Shaping a nanobody to an Imm1 family immunity protein

The chemical problem at this site was one of a mixed surface. The target, an Imm1 family immunity protein from Prauserella, presented leucines, prolines and aromatic rings among polar side chains and charges of both signs. A binder had to cover greasy groups without stranding polar ones away from water.

The target sequence, possibly one domain of the protein: MVALDAWYDHDGPTRVTTAAELDAVLDTVAAMSGPTLVAFNAADDPASAGLLNVGLDAERGVGVVHHAGRGRGYFSLGEASNVDTMLYYYMGSDTEFPPQSEIPVADVRRAAHEYFVNGALPASVIRWQRDERSTV

The starting binder, a nanobody (VHH): QVQLVESGGGLVQAGGSLRLSCAASGFTIVILKVYWYRQAPGKEREWVAAIVASTGKTEYADSVKGRFTISRDNAKNTVYLQMNSLKPEDTAVYYCYVISLNEYWGQGTQVTVSA

Co-folded model of the target and the binder:
Amino acid sequence: MVALDAWYDHDGPTRVTTAAELDAVLDTVAAMSGPTLVAFNAADDPASAGLLNVGLDAERGVGVVHHAGRGRGYFSLGEASNVDTMLYYYMGSDTEFPPQSEIPVADVRRAAHEYFVNGALPASVIRWQRDERSTV
Amino acid sequence: QVQLVESGGGLVQAGGSLRLSCAASGFTIVILKVYWYRQAPGKEREWVAAIVASTGKTEYADSVKGRFTISRDNAKNTVYLQMNSLKPEDTAVYYCYVISLNEYWGQGTQVTVSA
């Protein structure tokens, strides 16, 4: 397991050292109004694990995951037929997620726990699409 | 385009001070977390300090606590690292780093601390 910092409000970070603390953060974010992000990074070396952005929309029972690290970005890949760009809010700022990025909330939470255990891109519980938007 | 440009590096004697700057363009730092990293020759890149630009909240690696101060000027879209009581082991290339949907690194600025 990797000690994490969780960023979801202007008073952060919230330190996460246990699975129960991780669930408490996810529950707090899920209780916020509208689709909302929390950003996780490893406490000691943020770049080593990359950033895991976790979006939750409890009313709709879905969320999104984005991982950015080592020069690459990845979005969760679901089977939803969402044809629109989705907006999830990070500290009051819009963050766009591509079509088909939404997955069931249970899969979002499992991916967050795999990241917590391994300190790396969660590869075993969800499918990923490459973030192709990095252009000049 | 998104860019981070570090400046302020140089050669300094042990016990001296330097102030590094990281100027951002193509995005606004006020909604982001900005980090300083360093990489000494033959070593892995290591985290040094971080600031949440909106709140000014900071955190430091143990090796620099009490000696380094990270700060920001949101109007200038710039983050600073004030490095005091420098030691030869602080010799490294210093990078600023932001991560949102993707990661972005600056080009780095060399700090050399002589005995």

Every structure and every verdict on binding here came from computation, not experiment. Residues are numbered sequentially along each chain, without an antibody numbering scheme. All mutations were in the binder, each made on the best design so far.

The first design changed tyrosine 35 to valine in CDR1. The starting binder had no reliable placement on the target, so Tyr35 had no known partners. Predicted affinity stayed about the same. Trading a large ring for a small branched group left the placement unresolved, and the mutation was not kept.

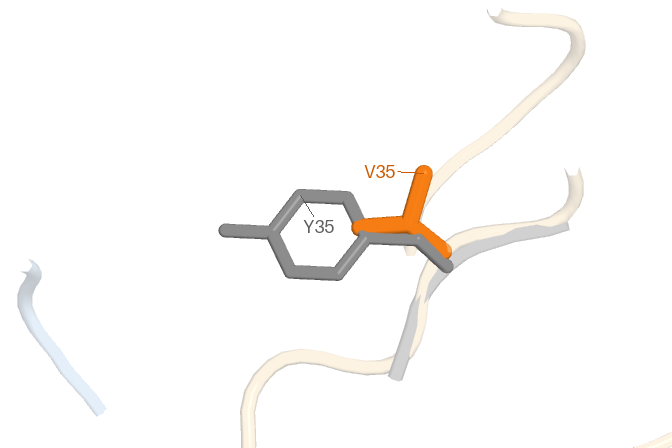
Tyrosine 35 to valine, with the old side chain gray, the new one orange, and no target residue (blue in the close-ups) near enough to draw. The close-ups each come from a single predicted structure, whose polar contacts are dashed; some don't hold up in repeat predictions, and the text doesn't count them.

The second design changed isoleucine 99 to alanine in CDR3, again at a residue with no assignable contacts. Predicted affinity decreased. The complex remained uncertain, so no particular interaction could be blamed.

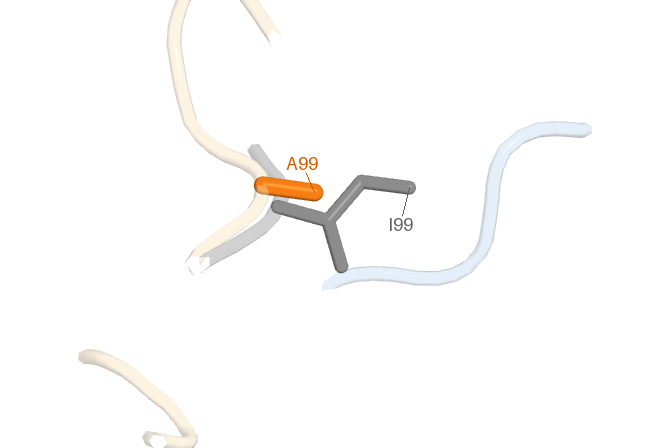
Isoleucine 99 to alanine, with no target residue near enough to draw.

Next came valine 30 to aspartate in CDR1, where the old residue's partners were likewise unknown. Predicted affinity increased, and this became the best design so far. The binder now had a credible placement, although Asp30 made no consistent contact with the target. The benefit was presumably indirect, perhaps because a charged group suited an exposed loop position better than a greasy one.

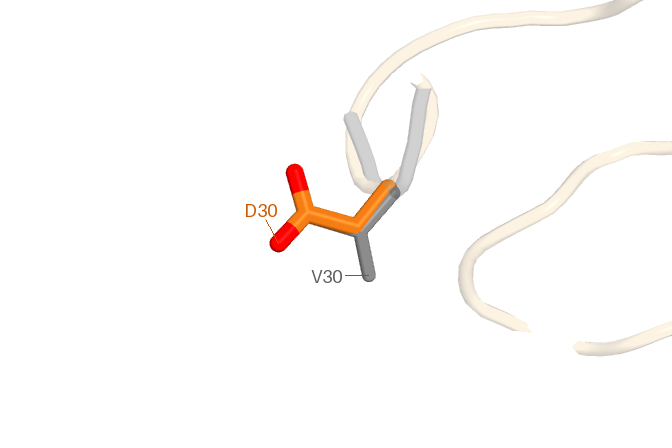
Valine 30 to aspartate, with no target residue within drawing range.

The fourth design combined valine 52 to threonine in CDR2 with isoleucine 99 to leucine and glutamate 103 to aspartate in CDR3. Val52 had rested on the target's Pro13, Ile99 lay against its Asn41 and Leu51, and Glu103 hydrogen bonded to its Arg70 backbone. A large decrease in predicted affinity followed, and the placement became unreliable. Each mutation looked conservative, but their effects could not be separated.

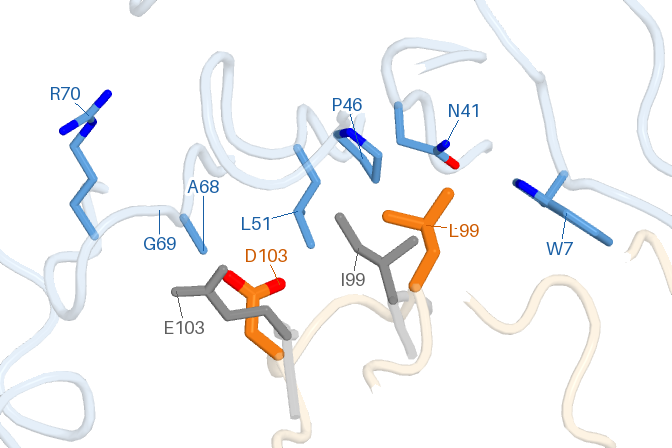
Isoleucine 99 to leucine and glutamate 103 to aspartate, overlaid on the earlier pose near target Asn41, Leu51 and Arg70.

The fifth design changed leucine 101 to threonine. This CDR3 leucine had nestled among the target's Leu37, Asn53, Tyr90 and Thr95, with its backbone hydrogen bonded to Asn53. Predicted affinity decreased, and no trustworthy complex emerged. Threonine is shorter and more polar, so it probably filled this partly greasy patch less well.

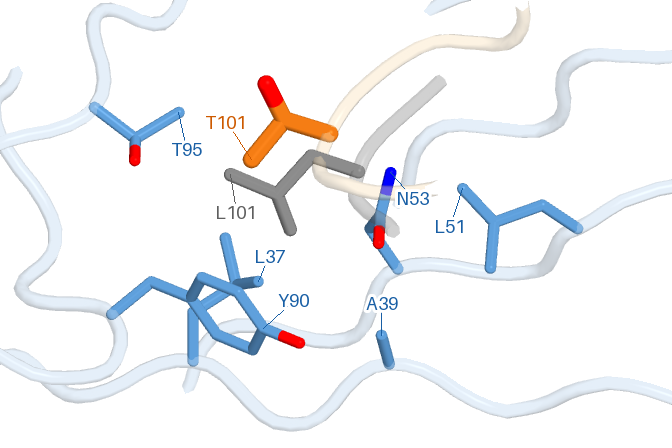
Leucine 101 to threonine, beside target Leu37, Asn53, Tyr90 and Thr95.

In the sixth design, tyrosine 97 to isoleucine replaced a CDR3 ring that had lain against the target's Pro46 and Ala47. The result was a decrease in predicted affinity, with the placement in doubt. Aromatic faces stack well on proline, and a branched aliphatic chain may have been a poor substitute.

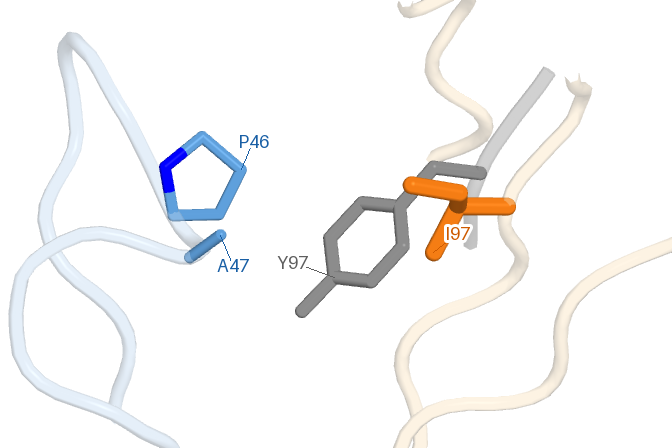
Tyrosine 97 to isoleucine, beside target Pro46 and Ala47.

The seventh design made valine 52 to threonine alone, at the residue touching the target's Pro13. Predicted affinity increased greatly, and Thr52 joined Asp30 in the best design so far. The threonine now leaned on the target's Trp7, while the binder's Ile31 lost contact with the target's His10. Threonine keeps valine's shape but replaces a methyl with a hydroxyl, which may have suited a partly exposed position. No new hydrogen bond to the target appeared to explain so large a gain. The fourth design had evidently hidden a useful mutation.

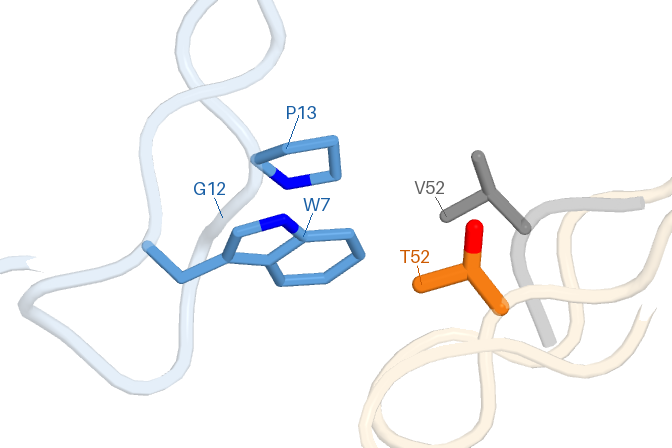
Valine 52 to threonine, beside target Trp7, Gly12 and Pro13.

The eighth design combined leucine 32 to phenylalanine, tyrosine 97 to phenylalanine and leucine 101 to phenylalanine. Leu32, in CDR1, had touched the target's Trp7, Tyr97 its Pro46 and Ala47, and Leu101 the patch around its Leu37 and Tyr90. Predicted affinity decreased sharply, leaving no dependable placement. Rings may have crowded the leucine sites, or the tyrosine hydroxyl may have mattered, but no single cause was isolated.

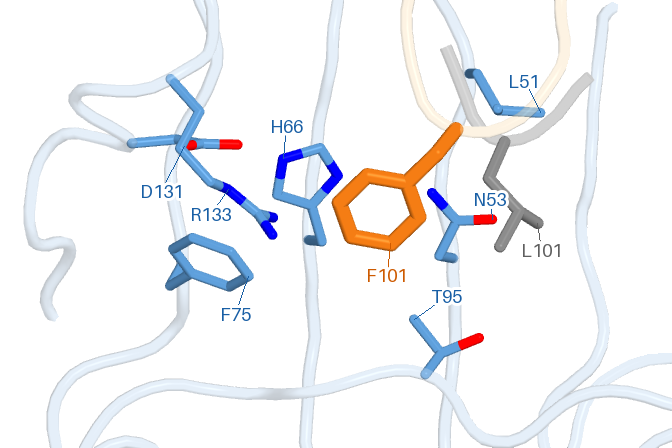
Leucine 101 to phenylalanine, near target Leu51, Asn53, His66 and Thr95.

The ninth design changed tyrosine 35 to methionine. By now Tyr35 hydrogen bonded to the target's Asn41 and rested on its Pro46. There was a large decrease in predicted affinity. Met35 kept the proline contact but not the hydrogen bond, and the binder's Lys33 moved away from the like charge of the target's Arg15. That should have been a relief, so the contacts explained the result only in part. A long, flexible chain may have fitted poorly here.

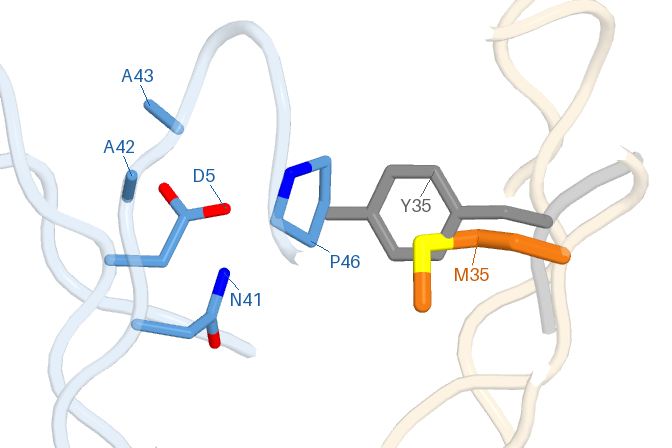
Tyrosine 35 to methionine, near target Asp5, Asn41 and Pro46.

The tenth design changed glutamate 103 to leucine. Glu103 had lain along the target's Leu51 and Gly69 while hydrogen bonding to its Arg70 backbone. Predicted affinity decreased steeply. Leu103 touched the target's Gly50 and Leu51 but could not make the hydrogen bond. Elsewhere, the binder's Tyr97 gained a hydrogen bond to the target's Pro46 backbone, and framework Tyr37 lost one to the target's Asp45. Greasy contact apparently could not replace a carboxylate reaching the backbone.

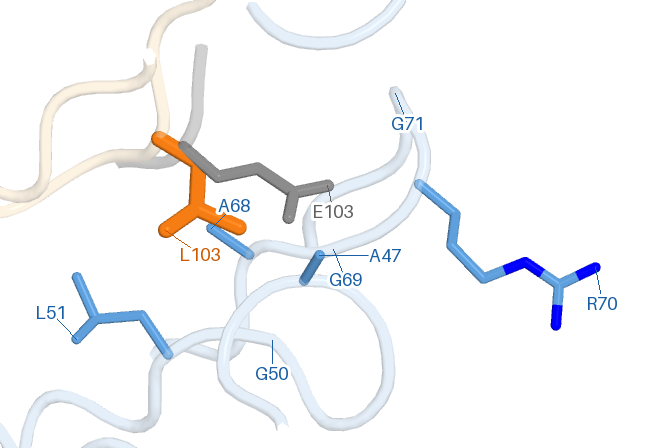
Glutamate 103 to leucine, near target Gly50, Leu51, Gly69 and Arg70.

The eleventh design changed isoleucine 99 to methionine, at the residue lying against the target's Asn41 and Leu51. Predicted affinity was essentially unchanged, and isoleucine stayed. Met99 kept both partners and also reached the target's Pro46 and Gly50. Touching more of the target brought no evident advantage, perhaps because ordering a flexible chain has a cost.

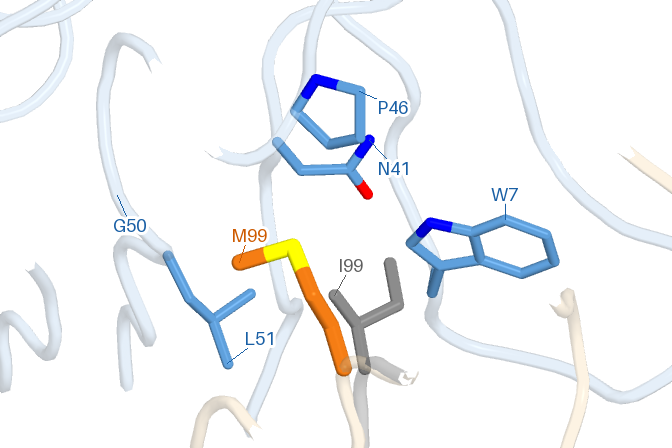
Isoleucine 99 to methionine, near target Asn41, Pro46, Gly50 and Leu51.

The twelfth design combined tyrosine 35 to lysine, tyrosine 97 to glutamine and asparagine 102 to lysine. Both tyrosines had flanked the target's Pro46, with Tyr35 also bonded to its Asn41, while Asn102 in CDR3 only grazed its Leu51, His66 and Ala68. Predicted affinity decreased heavily, and the binder could not be placed with confidence. Replacing both rings with long polar chains was a plausible cause, though the lysine at 102 could also have contributed.

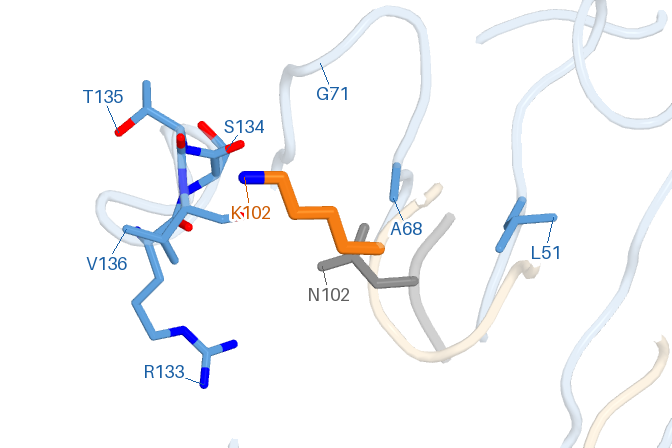
Asparagine 102 to lysine, overlaid on the earlier pose near target Leu51, Ala68 and Arg133.

The thirteenth design made tyrosine 35 to glutamate, at the same contact with the target's Asn41 and Pro46. The decrease in predicted affinity was large, and the placement uncertain. Glutamate is long and flexible like methionine, and its charge may also have been unwelcome beside the proline and the target's Asp5.

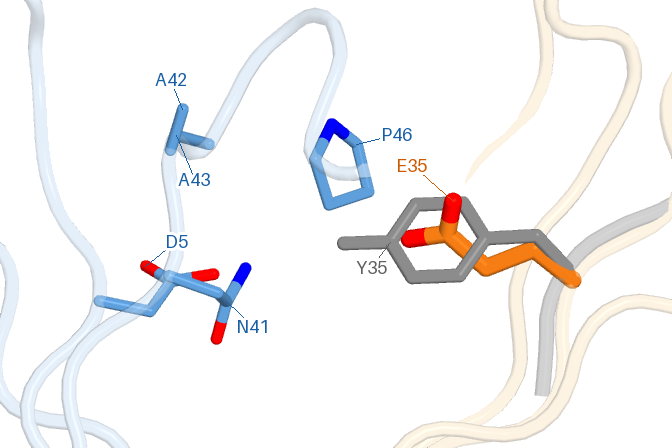
Tyrosine 35 to glutamate, overlaid on the earlier pose near target Asp5, Asn41 and Pro46.

The fourteenth design made glutamate 103 to aspartate alone, shortening the side chain that reached past the target's Leu51 and Gly69 to its Arg70 backbone. Predicted affinity decreased greatly, with no reliable complex. Aspartate kept the charge but probably fell short of the backbone. Together with the leucine result, this suggested a need for both length and a polar tip, and it offered a possible explanation for the fourth design.

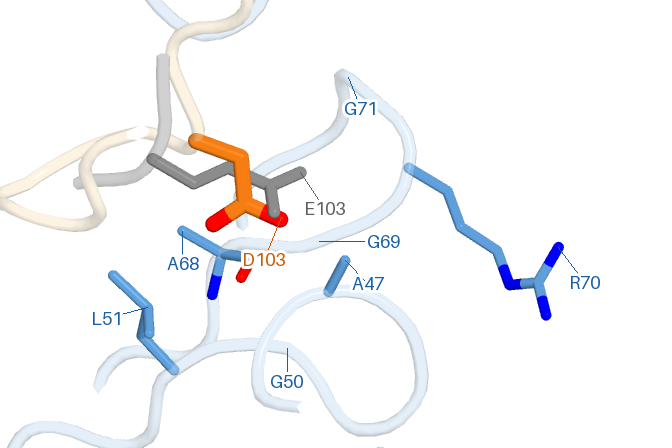
Glutamate 103 to aspartate, overlaid on the earlier pose near target Leu51, Gly69 and Arg70.

The fifteenth design changed leucine 101 to valine, within the patch formed by the target's Leu37, Asn53, Tyr90 and Thr95. A large decrease in predicted affinity came with loss of a dependable placement. Valine is greasy but as short and branched as threonine, so leucine's reach and shape seemed to matter beyond its hydrophobicity.

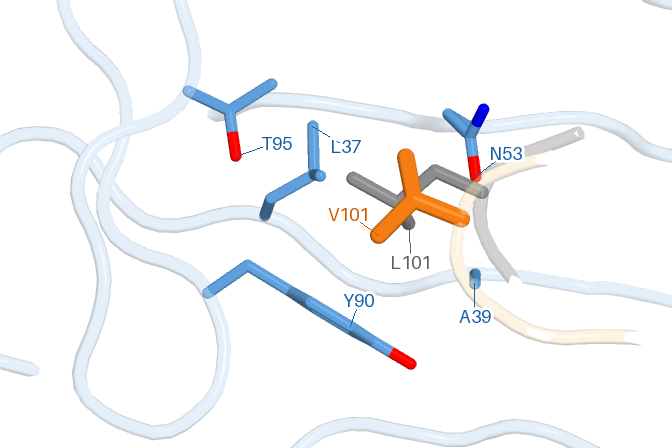
Leucine 101 to valine, near target Leu37, Asn53, Tyr90 and Thr95.

The sixteenth design changed threonine 55 to arginine in CDR2, where Thr55 had merely brushed the target's Gly12. Predicted affinity decreased sharply, and the complex became uncertain. So light a contact did not explain the loss, although a bulky cation may have disturbed the loop or crowded the target.

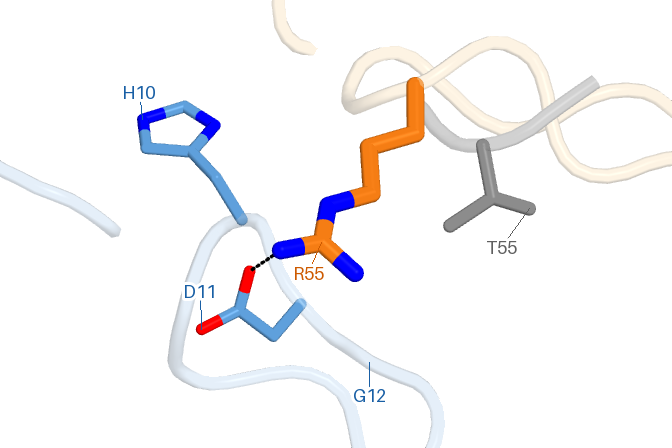
Threonine 55 to arginine, near target His10, Asp11 and Gly12.

The seventeenth design combined isoleucine 29 to aspartate, tyrosine 35 to valine and isoleucine 99 to alanine. Ile29, in CDR1, had grazed the target's Tyr90, Tyr35 had engaged its Asn41 and Pro46, and Ile99 its Asn41 and Leu51. Predicted affinity increased, and all three mutations entered the best design so far. Asp29 had no consistent partner, Val35 kept the Pro46 contact, and Ala99 kept Leu51. Both positions gave up Asn41, and the binder's Lys33 left the target's Trp7. Smaller side chains may have let the surfaces settle together, but no mutation could be credited alone. Neither Val35 nor Ala99 had helped the starting binder singly, which suggested that context mattered.

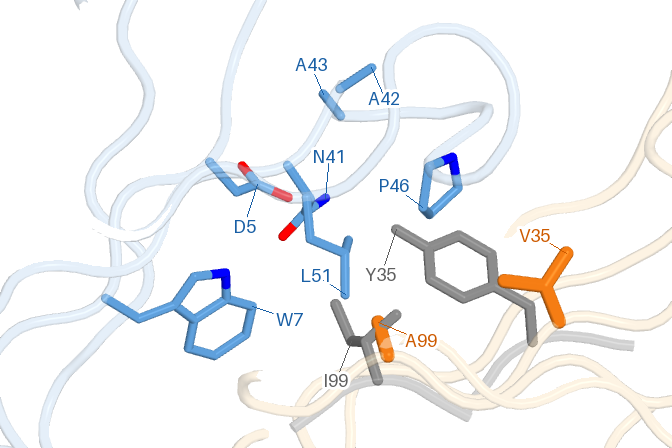
Tyrosine 35 to valine and isoleucine 99 to alanine, near target Asn41, Pro46 and Leu51.

The eighteenth design changed valine 34 to methionine in CDR1, at a residue with no consistent target contact. Predicted affinity held about level, and valine was retained. Met34 also found no partner, although the binder's Lys33 regained contact with the target's Trp7. The side chain probably faced away from the interface.

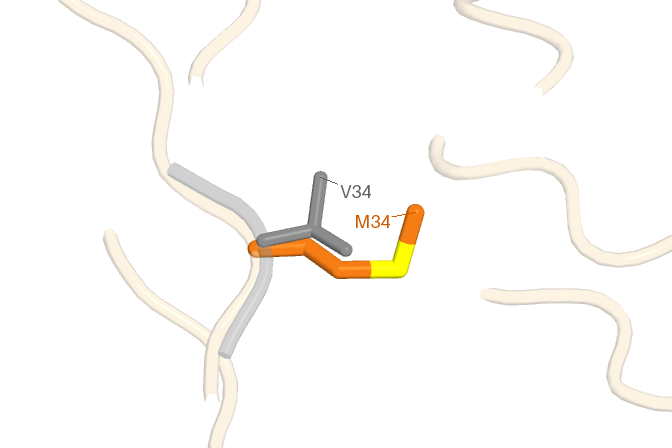
Valine 34 to methionine, with no target residue close enough to draw.

The best design overall was the seventeenth, carrying Asp29, Asp30, Val35, Thr52 and Ala99. Its predicted affinity was far above that of the start, and its modelled interface was confident.

Its sequence: QVQLVESGGGLVQAGGSLRLSCAASGFTDDILKVVWYRQAPGKEREWVAAITASTGKTEYADSVKGRFTISRDNAKNTVYLQMNSLKPEDTAVYYCYVASLNEYWGQGTQVTVSA

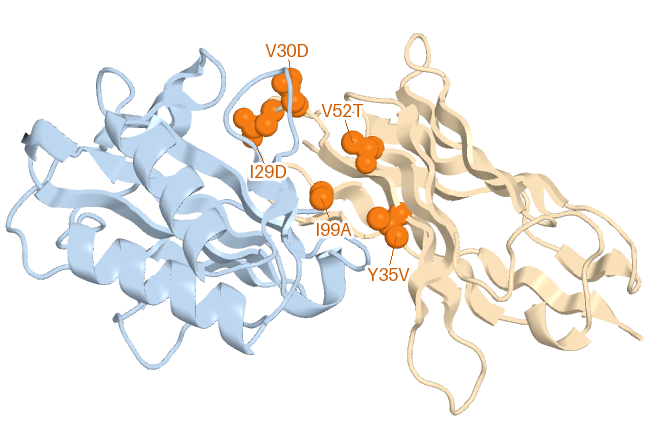
The whole final complex, with the target pale blue, the binder pale orange, and side chains that differ from the start as orange spheres.

For this target, the predictions favored a CDR3 with leucine at 101, against the target's Leu37 and Tyr90 and backbone-bonded to its Asn53, and glutamate at 103, long enough to hydrogen bond to its Arg70 and Gly71 backbone. They favored tyrosine at 97 over the target's Pro46 and Ala47, and threonine at 52 against its Trp7 and Pro13. Compact valine at 35 and alanine at 99 were favored in combination with aspartate at 29, and aspartate at 30 helped without a steady contact.

The modelled interface also used the binder's Leu32 against the target's Trp7, a salt bridge from Lys33 to the target's Asp5, and a hydrogen bond from Ser54 to its Gly12 backbone. Framework Tyr37, Trp47 and Trp105 covered the target's stretch from Asp44 to Ala47. None of these was tested singly, nor were the binder's Lys57 and Glu59, which remained near like charges on the target's Arg15 and Asp44. The predictions argued against shorter side chains at 101 or 103, a greasy one at 103, isoleucine at 97, long flexible chains at 35, and arginine at 55.